User: The target is the ArpU family transcriptional regulator from Bacillus infantis: MVFVDNKRLSSVISELLKQYKALKVYLDNKRELEEKGLPRLFPTVADRHELKQLQFTQINRAIESLDPLERQIIDQKFLNPIKEKDLSIYSSMGINKDKYYKFKGQALNKIAIVLNLI

The starting nanobody, numbered sequentially, is: QVQLVESGGGSVQAGGSLRLSCAASGSTFSLFIMAWFRQAPGKGREGVAVITVLGKTHDAVKGRFTISQDNAKNTLYLQMNSLKPEDTAMYYCAAGNPFFPPDLLELIEAWDYWGQGTQVTVSS

Predicted structure:
């Protein structure tokens, strides 16, 4: 069993989700070049396209494994282009502070478990 | 950007123990998945143990080696117990993207930074 404090868990998953957003942009750009018939970069170890596809897919599955309330929290807190305070989020969701932080913690923990980080 | 330097290698008799260290500079371990690899003469480089960014470990030597890290010292460790002659190899510290798939010990190309290695020799 690995003991991880809440601040560390949140920091790691926040960084993971930043990479997930960047991966989506990268993959969308590569697909656009292919659809337009433009020269593709020759596959090399430095490009790591296949690893980035796999990474994106696995993070996406982790997000999809969340219950609806957990998913809504992750979407609004970590995936939203506009950074919102926790108070604003749980107020708009109509849930109290204790329930919000419980489900937020559950969501972060589920993502870490699914990705084999804990 | 990240520089990795191994130390602690040497010669030991079978059944003995060694502890390897890997000092990192340029960036903190808290942002990387870390591993130890080894390469015996005439063989390919193989994964030995990995520690995730959240501290989960896995090893390929059936519990004889323990990987650990000290974030305050920015140092990775490999405690090697019950050493056998077949453990003789150059041992390498490696760092990579923490969010790549968990079977990364089988995929050398997934690791971004490598140390220059430290020799471990186990005599009969």
């Amino acid at each position: 069993m690995v003991f991880v404090d809440n601040k560390r868990l949140s920091s790691v998953i926040s960084e993971l989700l930043k990479q997930y957003k960047a991966l989506k942009v990268y993959l969308d750009n590569k697909r656009e070049l292919e659809e337009k018939g433009l020269p593709r970069l020759f596959p090399t170890v430095a490009d790591r396209h296949e690893l980035k596809q796999l990474q994106f897919t696995q993070i996406n599955r982790a997000i999809e494994s969340l219950d609806p309330l957990e998913r809504q929290i992750i979407d609004q807190k970590f995936l939203n282009p506009i950074k919102e305070k926790d108070l604003s989020i749980y107020s708009s969701m109509g849930i109290n502070k204790d329930k919000y932080y419980k489900f937020k913690g559950q969501a972060l923990n589920k993502i870490a478990i699914v990705l084999n980080l804990i | 950007q990240v520089q990795l330097v191994e130390s602690g290698g040497g010669s030991v008799q079978a059944g003995g123990s060694l502890r390897l260290s890997c000092a990192a500079s340029g960036s903190t371990f808290s942002l990387f998945i870390m591993a130890w690899f080894r390469q015996a003469p005439g063989k390919g480089r193989e994964g030995v143990a990995v520690i995730t960014v959240l501290g989960k470990t896995h090893d390929a030597v059936k519990g004889r080696f323990t990987i650990s890290q000290d974030n305050a010292k920015n140092t990775l460790y490999l405690q090697m117990n019950s050493l056998k002659p077949e453990d003789t190899a150059m041992y390498y510290c490696a760092a990579g993207n923490p969010f790549f798939p968990p079977d990364l010990l089988e995929l050398i190309e997934a690791w971004d930074y490598w140390g220059q290695g430290t020799q471990v020799t186990v005599s009969s």

All structures and binding outcomes here are predictions, and nothing is measured.

Identify the impact of p.Gly55Tyr with p.Asp112Thr on binding strength.

Model: Predicted binding strength falls sharply. In the reference, initially the starting design, binder Gly55 in CDR2 grazes target Val2 and Leu117, while Asp112 in CDR3 forms a salt bridge with target Arg48. Tyrosine adds bulk and threonine removes the charge, but the mutant cannot be placed reliably, so neither can be singled out.

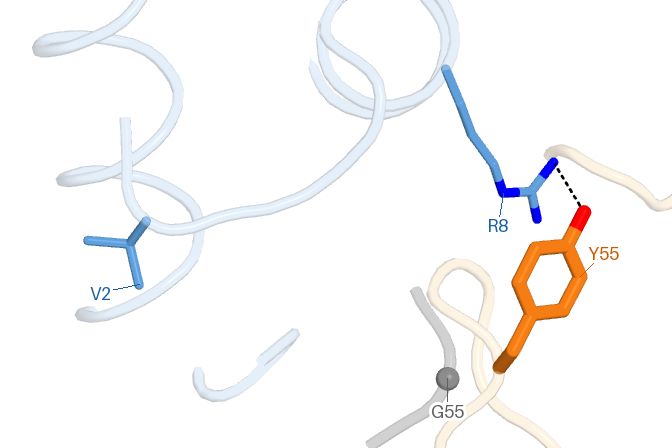
Position 55 in p.Gly55Tyr is shown near target Val2 and Arg8, with the old residue gray, the new orange and the target blue. Only one of the repeated predictions is pictured each time, with dashes for its possible hydrogen bonds; the text counts only contacts that most of the models share.

User: Would you expect p.Thr52Ile with p.Leu107Val to loosen the binder's hold?

Model: Yes, the predicted hold loosens greatly, leaving no dependable binding geometry. Binder Thr52 in CDR2 rests against target Leu117 and hydrogen-bonds to its backbone, and Leu107 in CDR3 meets target Leu51. Isoleucine lacks threonine's hydroxyl and valine is shorter than leucine, so either could contribute.

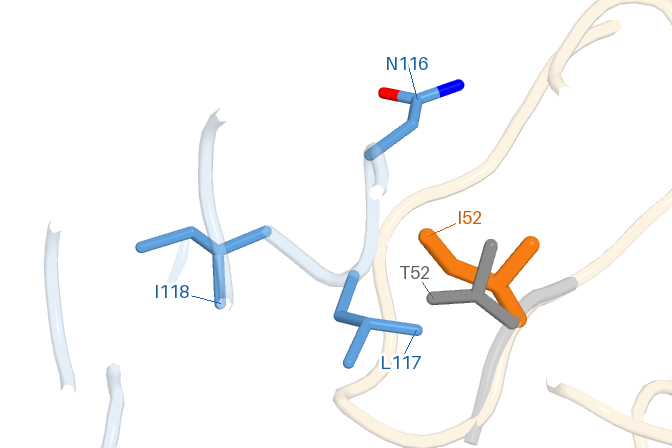
The p.Thr52Ile substitution is shown with target Asn116, Leu117 and Ile118.

User: Indicate whether p.Pro98Leu raises, lowers or preserves binding.

Model: It raises predicted binding and becomes the reference. Binder Pro98 in CDR3 only brushes target Leu117, whereas leucine lies against target Glu15, Leu16 and Gln19. Its longer nonpolar side chain probably covers this helix better, although binder Phe99 gives up its own contact with Gln19.

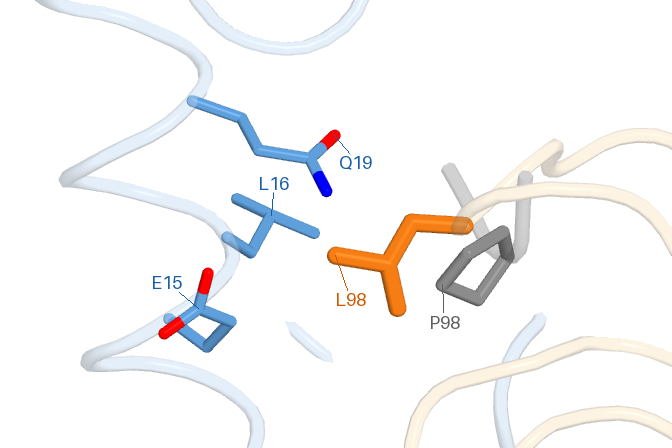
The p.Pro98Leu substitution is shown with target Glu15, Leu16 and Gln19.

User: Classify p.Leu54Tyr with p.Leu98Thr as affinity-enhancing, affinity-reducing or neutral.

Model: Strongly affinity-reducing in the prediction, with no trustworthy complex. Binder Leu54 in CDR2 nestles among target Val4, Leu9, Val12, Leu117 and Ile118, a hydrophobic cluster that may not accommodate tyrosine. Threonine at binder position 98 also offers the helix less nonpolar surface, and the effects cannot be separated.

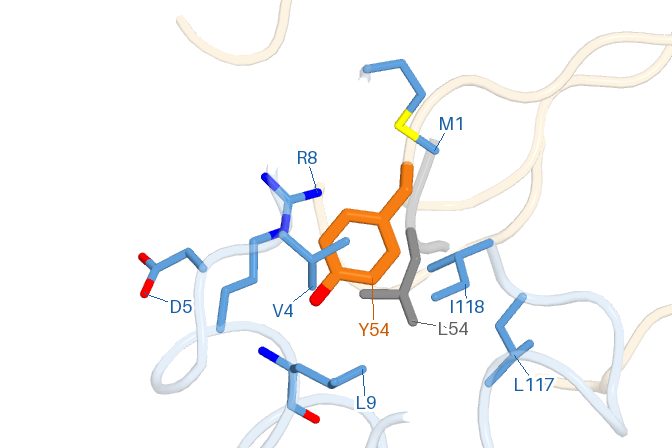
The p.Leu54Tyr substitution is shown with target residues including Val4, Leu9, Leu117 and Ile118.

User: Does p.Phe100Tyr with p.Asp112Asn bind more tightly than the reference?

Model: No, predicted binding is essentially unchanged, and the reference stays. Binder Phe100 in CDR3 contacts target Leu16, Gln55, Leu115 and Leu117, while tyrosine meets target Leu51 instead. Binder Asn112 merely grazes target Arg48. The salt bridge may therefore be dispensable, unless the tyrosine compensates.

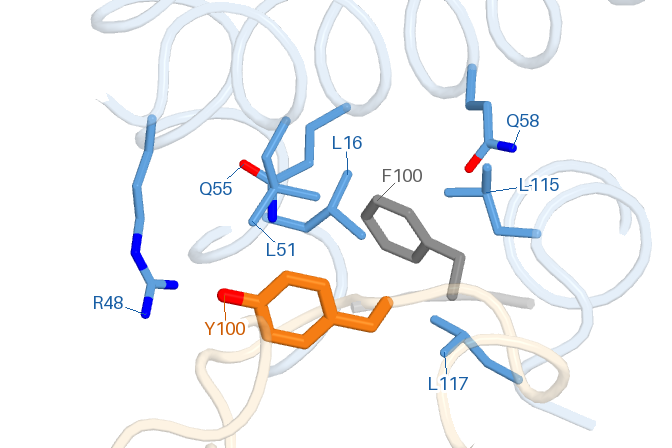
The p.Phe100Tyr substitution is shown with target residues including Leu16, Leu51, Gln55, Leu115 and Leu117.

User: Tell me if p.His58Trp with p.Pro102Leu compromises binding.

Model: It doesn't; predicted binding strengthens, and this mutant becomes the reference. Binder His58 in CDR2 has no lasting contact, and Pro102 in CDR3 only skims target Asn116. Both larger replacements lean on Asn116. Binder Phe99 also gains target Gln58 and Leu115, and binder Pro101 gains target Leu51, suggesting that CDR3 settles differently.

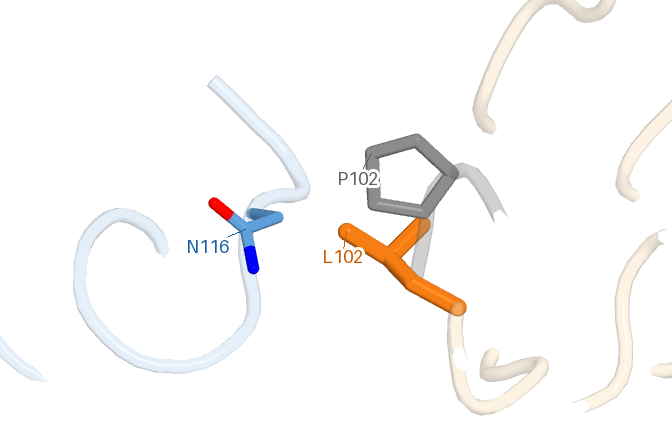
The p.Pro102Leu substitution is shown with target Asn116.

User: What impact does p.Leu31Tyr have on binding strength?

Model: Predicted strength is about the same, so the substitution is not kept. Binder Leu31 in CDR1 touches target Glu15. Tyrosine retains that, reaches target Val12 and hydrogen-bonds to target Ser11. These added contacts do not explain the flat result.

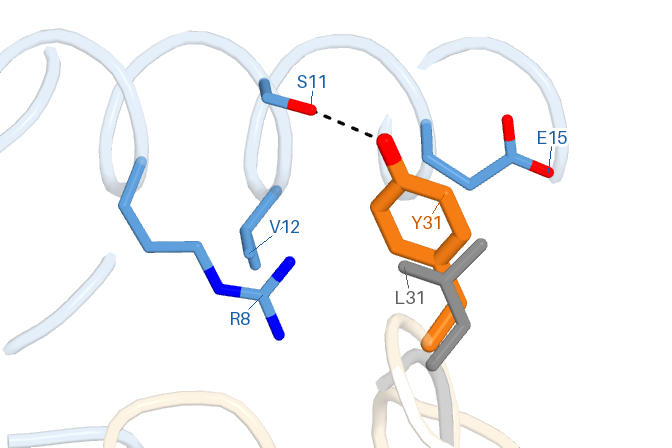
The p.Leu31Tyr substitution is shown with target Arg8, Ser11, Val12 and Glu15.

User: Would you expect p.Gly55Tyr with p.Leu104Ile to loosen the hold?

Model: Yes, the modelled hold loosens. Binder Tyr55 makes fuller contact with target Val2 than glycine does, but Ile104 in CDR3 loses leucine's contacts with target Leu51 and Leu54. Binder Trp58 and Leu102 also leave target Asn116. Both mutants containing Tyr55 do worse, though neither tests it alone.

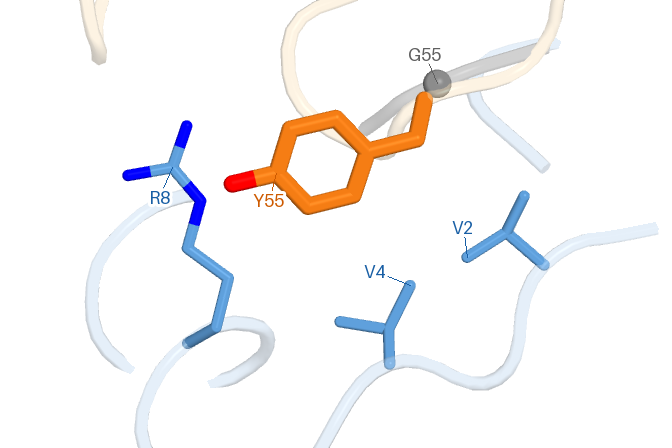
The p.Gly55Tyr substitution is shown with target Val2, Val4 and Arg8.

User: Does p.Phe99Leu with p.Leu102Ala raise, lower or preserve binding?

Model: It lowers predicted binding. Binder Phe99 in CDR3 spans target Leu16, Gln55, Gln58, Ile59 and Leu115, with a backbone hydrogen bond to Gln55. Leucine keeps only a contact with Gln55, and binder Ala102 no longer reaches target Asn116. Binder Phe100 takes over part of the vacated surface, but Pro101 and Leu104 lose contacts. The smaller side chains probably fill this interface less well.

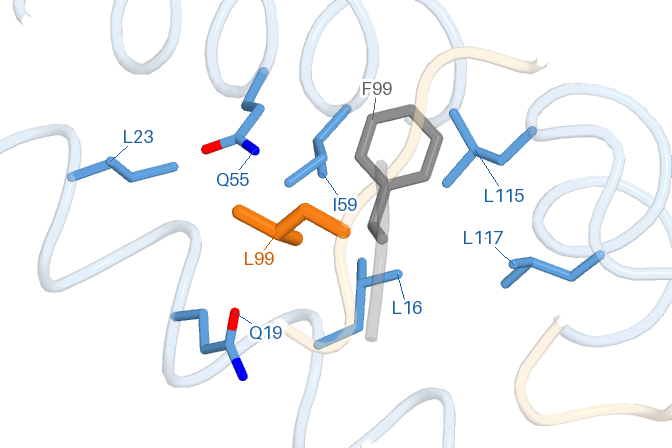
The p.Phe99Leu substitution is shown with target residues including Leu16, Gln55, Ile59 and Leu115.

User: How would you classify the effect of p.Phe100Leu with p.Asp103Gln on affinity?

Model: Affinity-enhancing in the prediction, and both are carried forward. Binder Phe100 has no persistent contact in this reference, and leucine only brushes target Gln55. In CDR3, binder Asp103 grazes target Leu54 and Gln58, whereas the longer, uncharged glutamine rests on the former and hydrogen-bonds to the latter. That plausibly outweighs binder Pro101 losing target Leu51, though neither substitution is isolated.

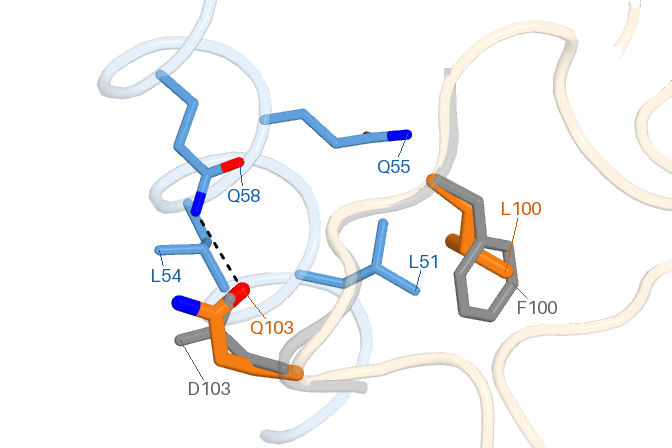
The p.Asp103Gln and p.Phe100Leu substitutions are shown with target Leu51, Leu54, Gln55 and Gln58.

User: Does p.Leu54Val with p.Leu104Ile bind more tightly than the reference?

Model: No; predicted binding is much weaker. Binder Val54 keeps target Val4, Leu117 and Ile118 but loses Leu9 and Val12, while binder Ile104 keeps target Leu51 but loses target Leu54. Binder Gln103 also slips off that leucine, and binder Lys56 trades packing against target Asn116 for a hydrogen bond to the backbone of target Ile118. Both replacements branch nearer the backbone, which may spoil the fit.

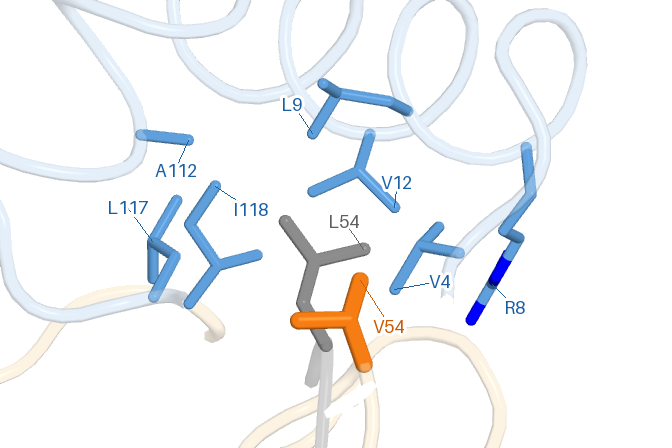
The p.Leu54Val substitution is shown with target residues including Val4, Leu9, Val12, Leu117 and Ile118.

User: Tell me if p.Leu54Val with p.Asp112Trp compromises binding.

Model: Yes, predicted binding is severely compromised. Binder Val54 retains target Val12 here but again misses Leu9, and binder Lys56 and Gln103 change as before. Binder Trp112 loses the salt bridge to target Arg48 and finds no replacement contact. The shared valine is the likelier cause, apparently too short for the cluster, though it is never tested alone.

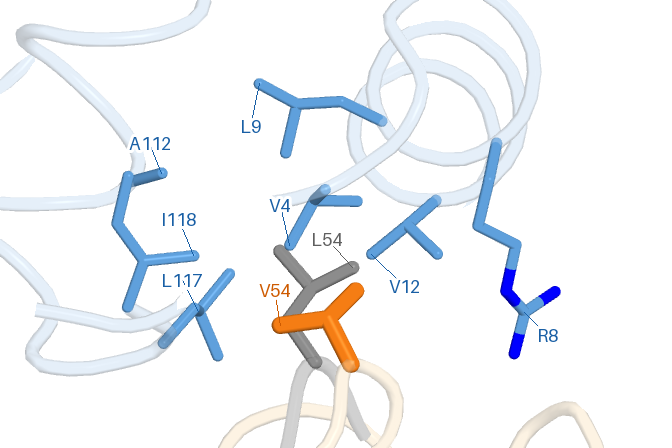
The p.Leu54Val substitution is shown with target residues including Leu9, Val12, Leu117 and Ile118.

User: Identify the impact of p.Asn97Phe with p.Leu98Ile.

Model: Computed binding strength is essentially unaffected, and the reference stays. In CDR3, binder Phe97 replaces asparagine's hydrogen bond to target Gln19 with packing. Binder Ile98 keeps target Glu15 and Leu16 and exchanges Gln19 for Val12, while binder Val53 gains target Leu117. The helix stays covered, which may explain the tolerance.

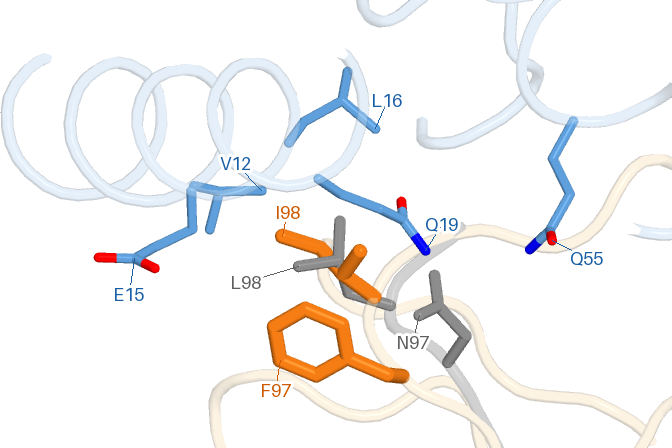
The p.Leu98Ile and p.Asn97Phe substitutions are shown with target Val12, Glu15, Leu16, Gln19 and Gln55.

User: Would you expect p.Trp58Leu to loosen the hold?

Model: No, the predicted hold is about the same, and the reference keeps tryptophan. Binder Leu58 loses the ring's contact with target Asn116 at little apparent cost. This suggests that the earlier gain from p.His58Trp with p.Pro102Leu owes more to position 102.

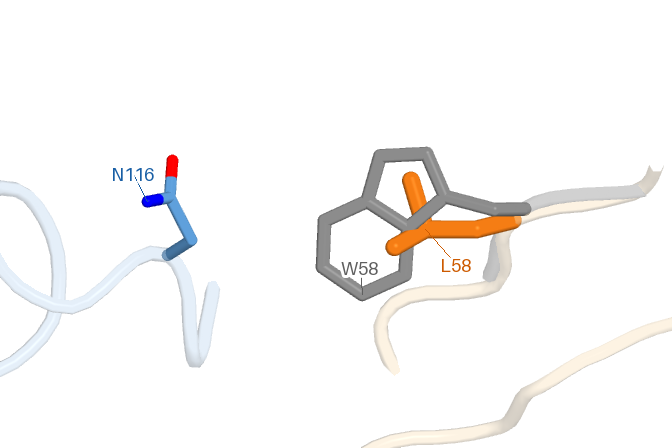
The p.Trp58Leu substitution is shown with target Asn116.

User: Indicate whether p.Glu109Asp raises, lowers or preserves binding.

Model: It preserves predicted binding and is not adopted. Binder residue 109 in CDR3 makes a backbone hydrogen bond with target Arg48 in both versions, so shortening the acidic side chain probably matters little.

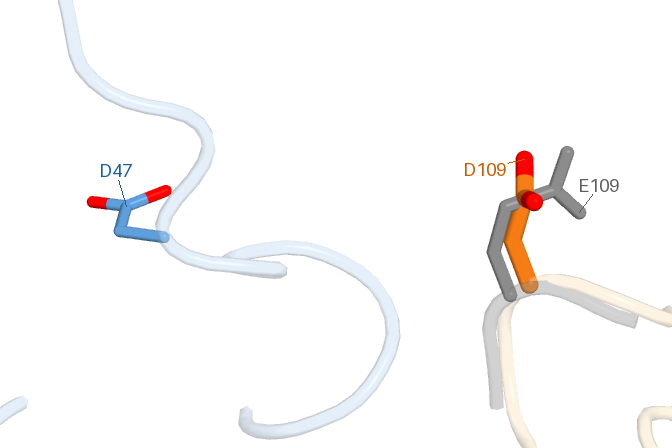
The p.Glu109Asp substitution is shown with target Asp47.

User: Which design is best overall, and what does this target want from a binder?

Model: The best combines p.His58Trp, p.Pro98Leu, p.Phe100Leu, p.Pro102Leu and p.Asp103Gln. Its interface is modelled with confidence, and it is predicted to bind far better than the start: QVQLVESGGGSVQAGGSLRLSCAASGSTFSLFIMAWFRQAPGKGREGVAVITVLGKTWDAVKGRFTISQDNAKNTLYLQMNSLKPEDTAMYYCAAGNLFLPLQLLELIEAWDYWGQGTQVTVSS

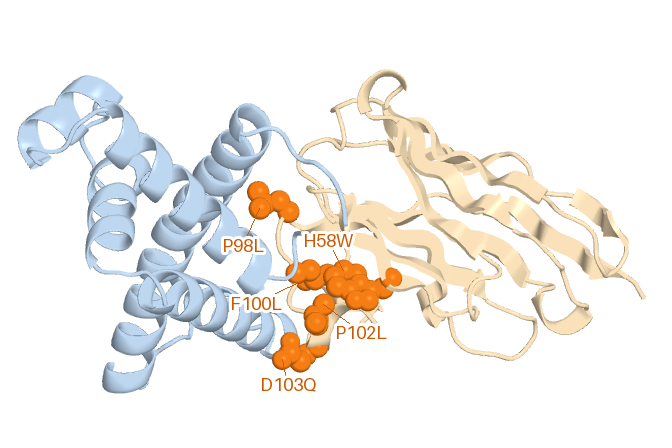
The final complex shows the target in pale blue, the binder in pale orange and side chains that differ from the start as orange spheres.

The predictions favor well-fitted hydrophobic side chains supported by hydrogen bonds. In CDR2, they favor leucine at binder position 54, filling the cluster around target Leu9, Val12 and Leu117, alongside Thr52 and Gly55.

In CDR3, they favor leucine or possibly isoleucine at 98 against target Glu15 and Leu16, and phenylalanine at 99 against target Leu16, Ile59 and Leu115. Leucine at 102 suits target Asn116, glutamine at 103 reaches target Gln58, and leucine at 104 covers target Leu51 and Leu54. Binder positions 31, 58, 97, 100 and 109 appear more permissive.

On the binder, the predictions argue against valine or tyrosine at 54, isoleucine at 52 or 104, tyrosine at 55, and smaller residues at 99 and 102, although each of these warnings comes from paired substitutions.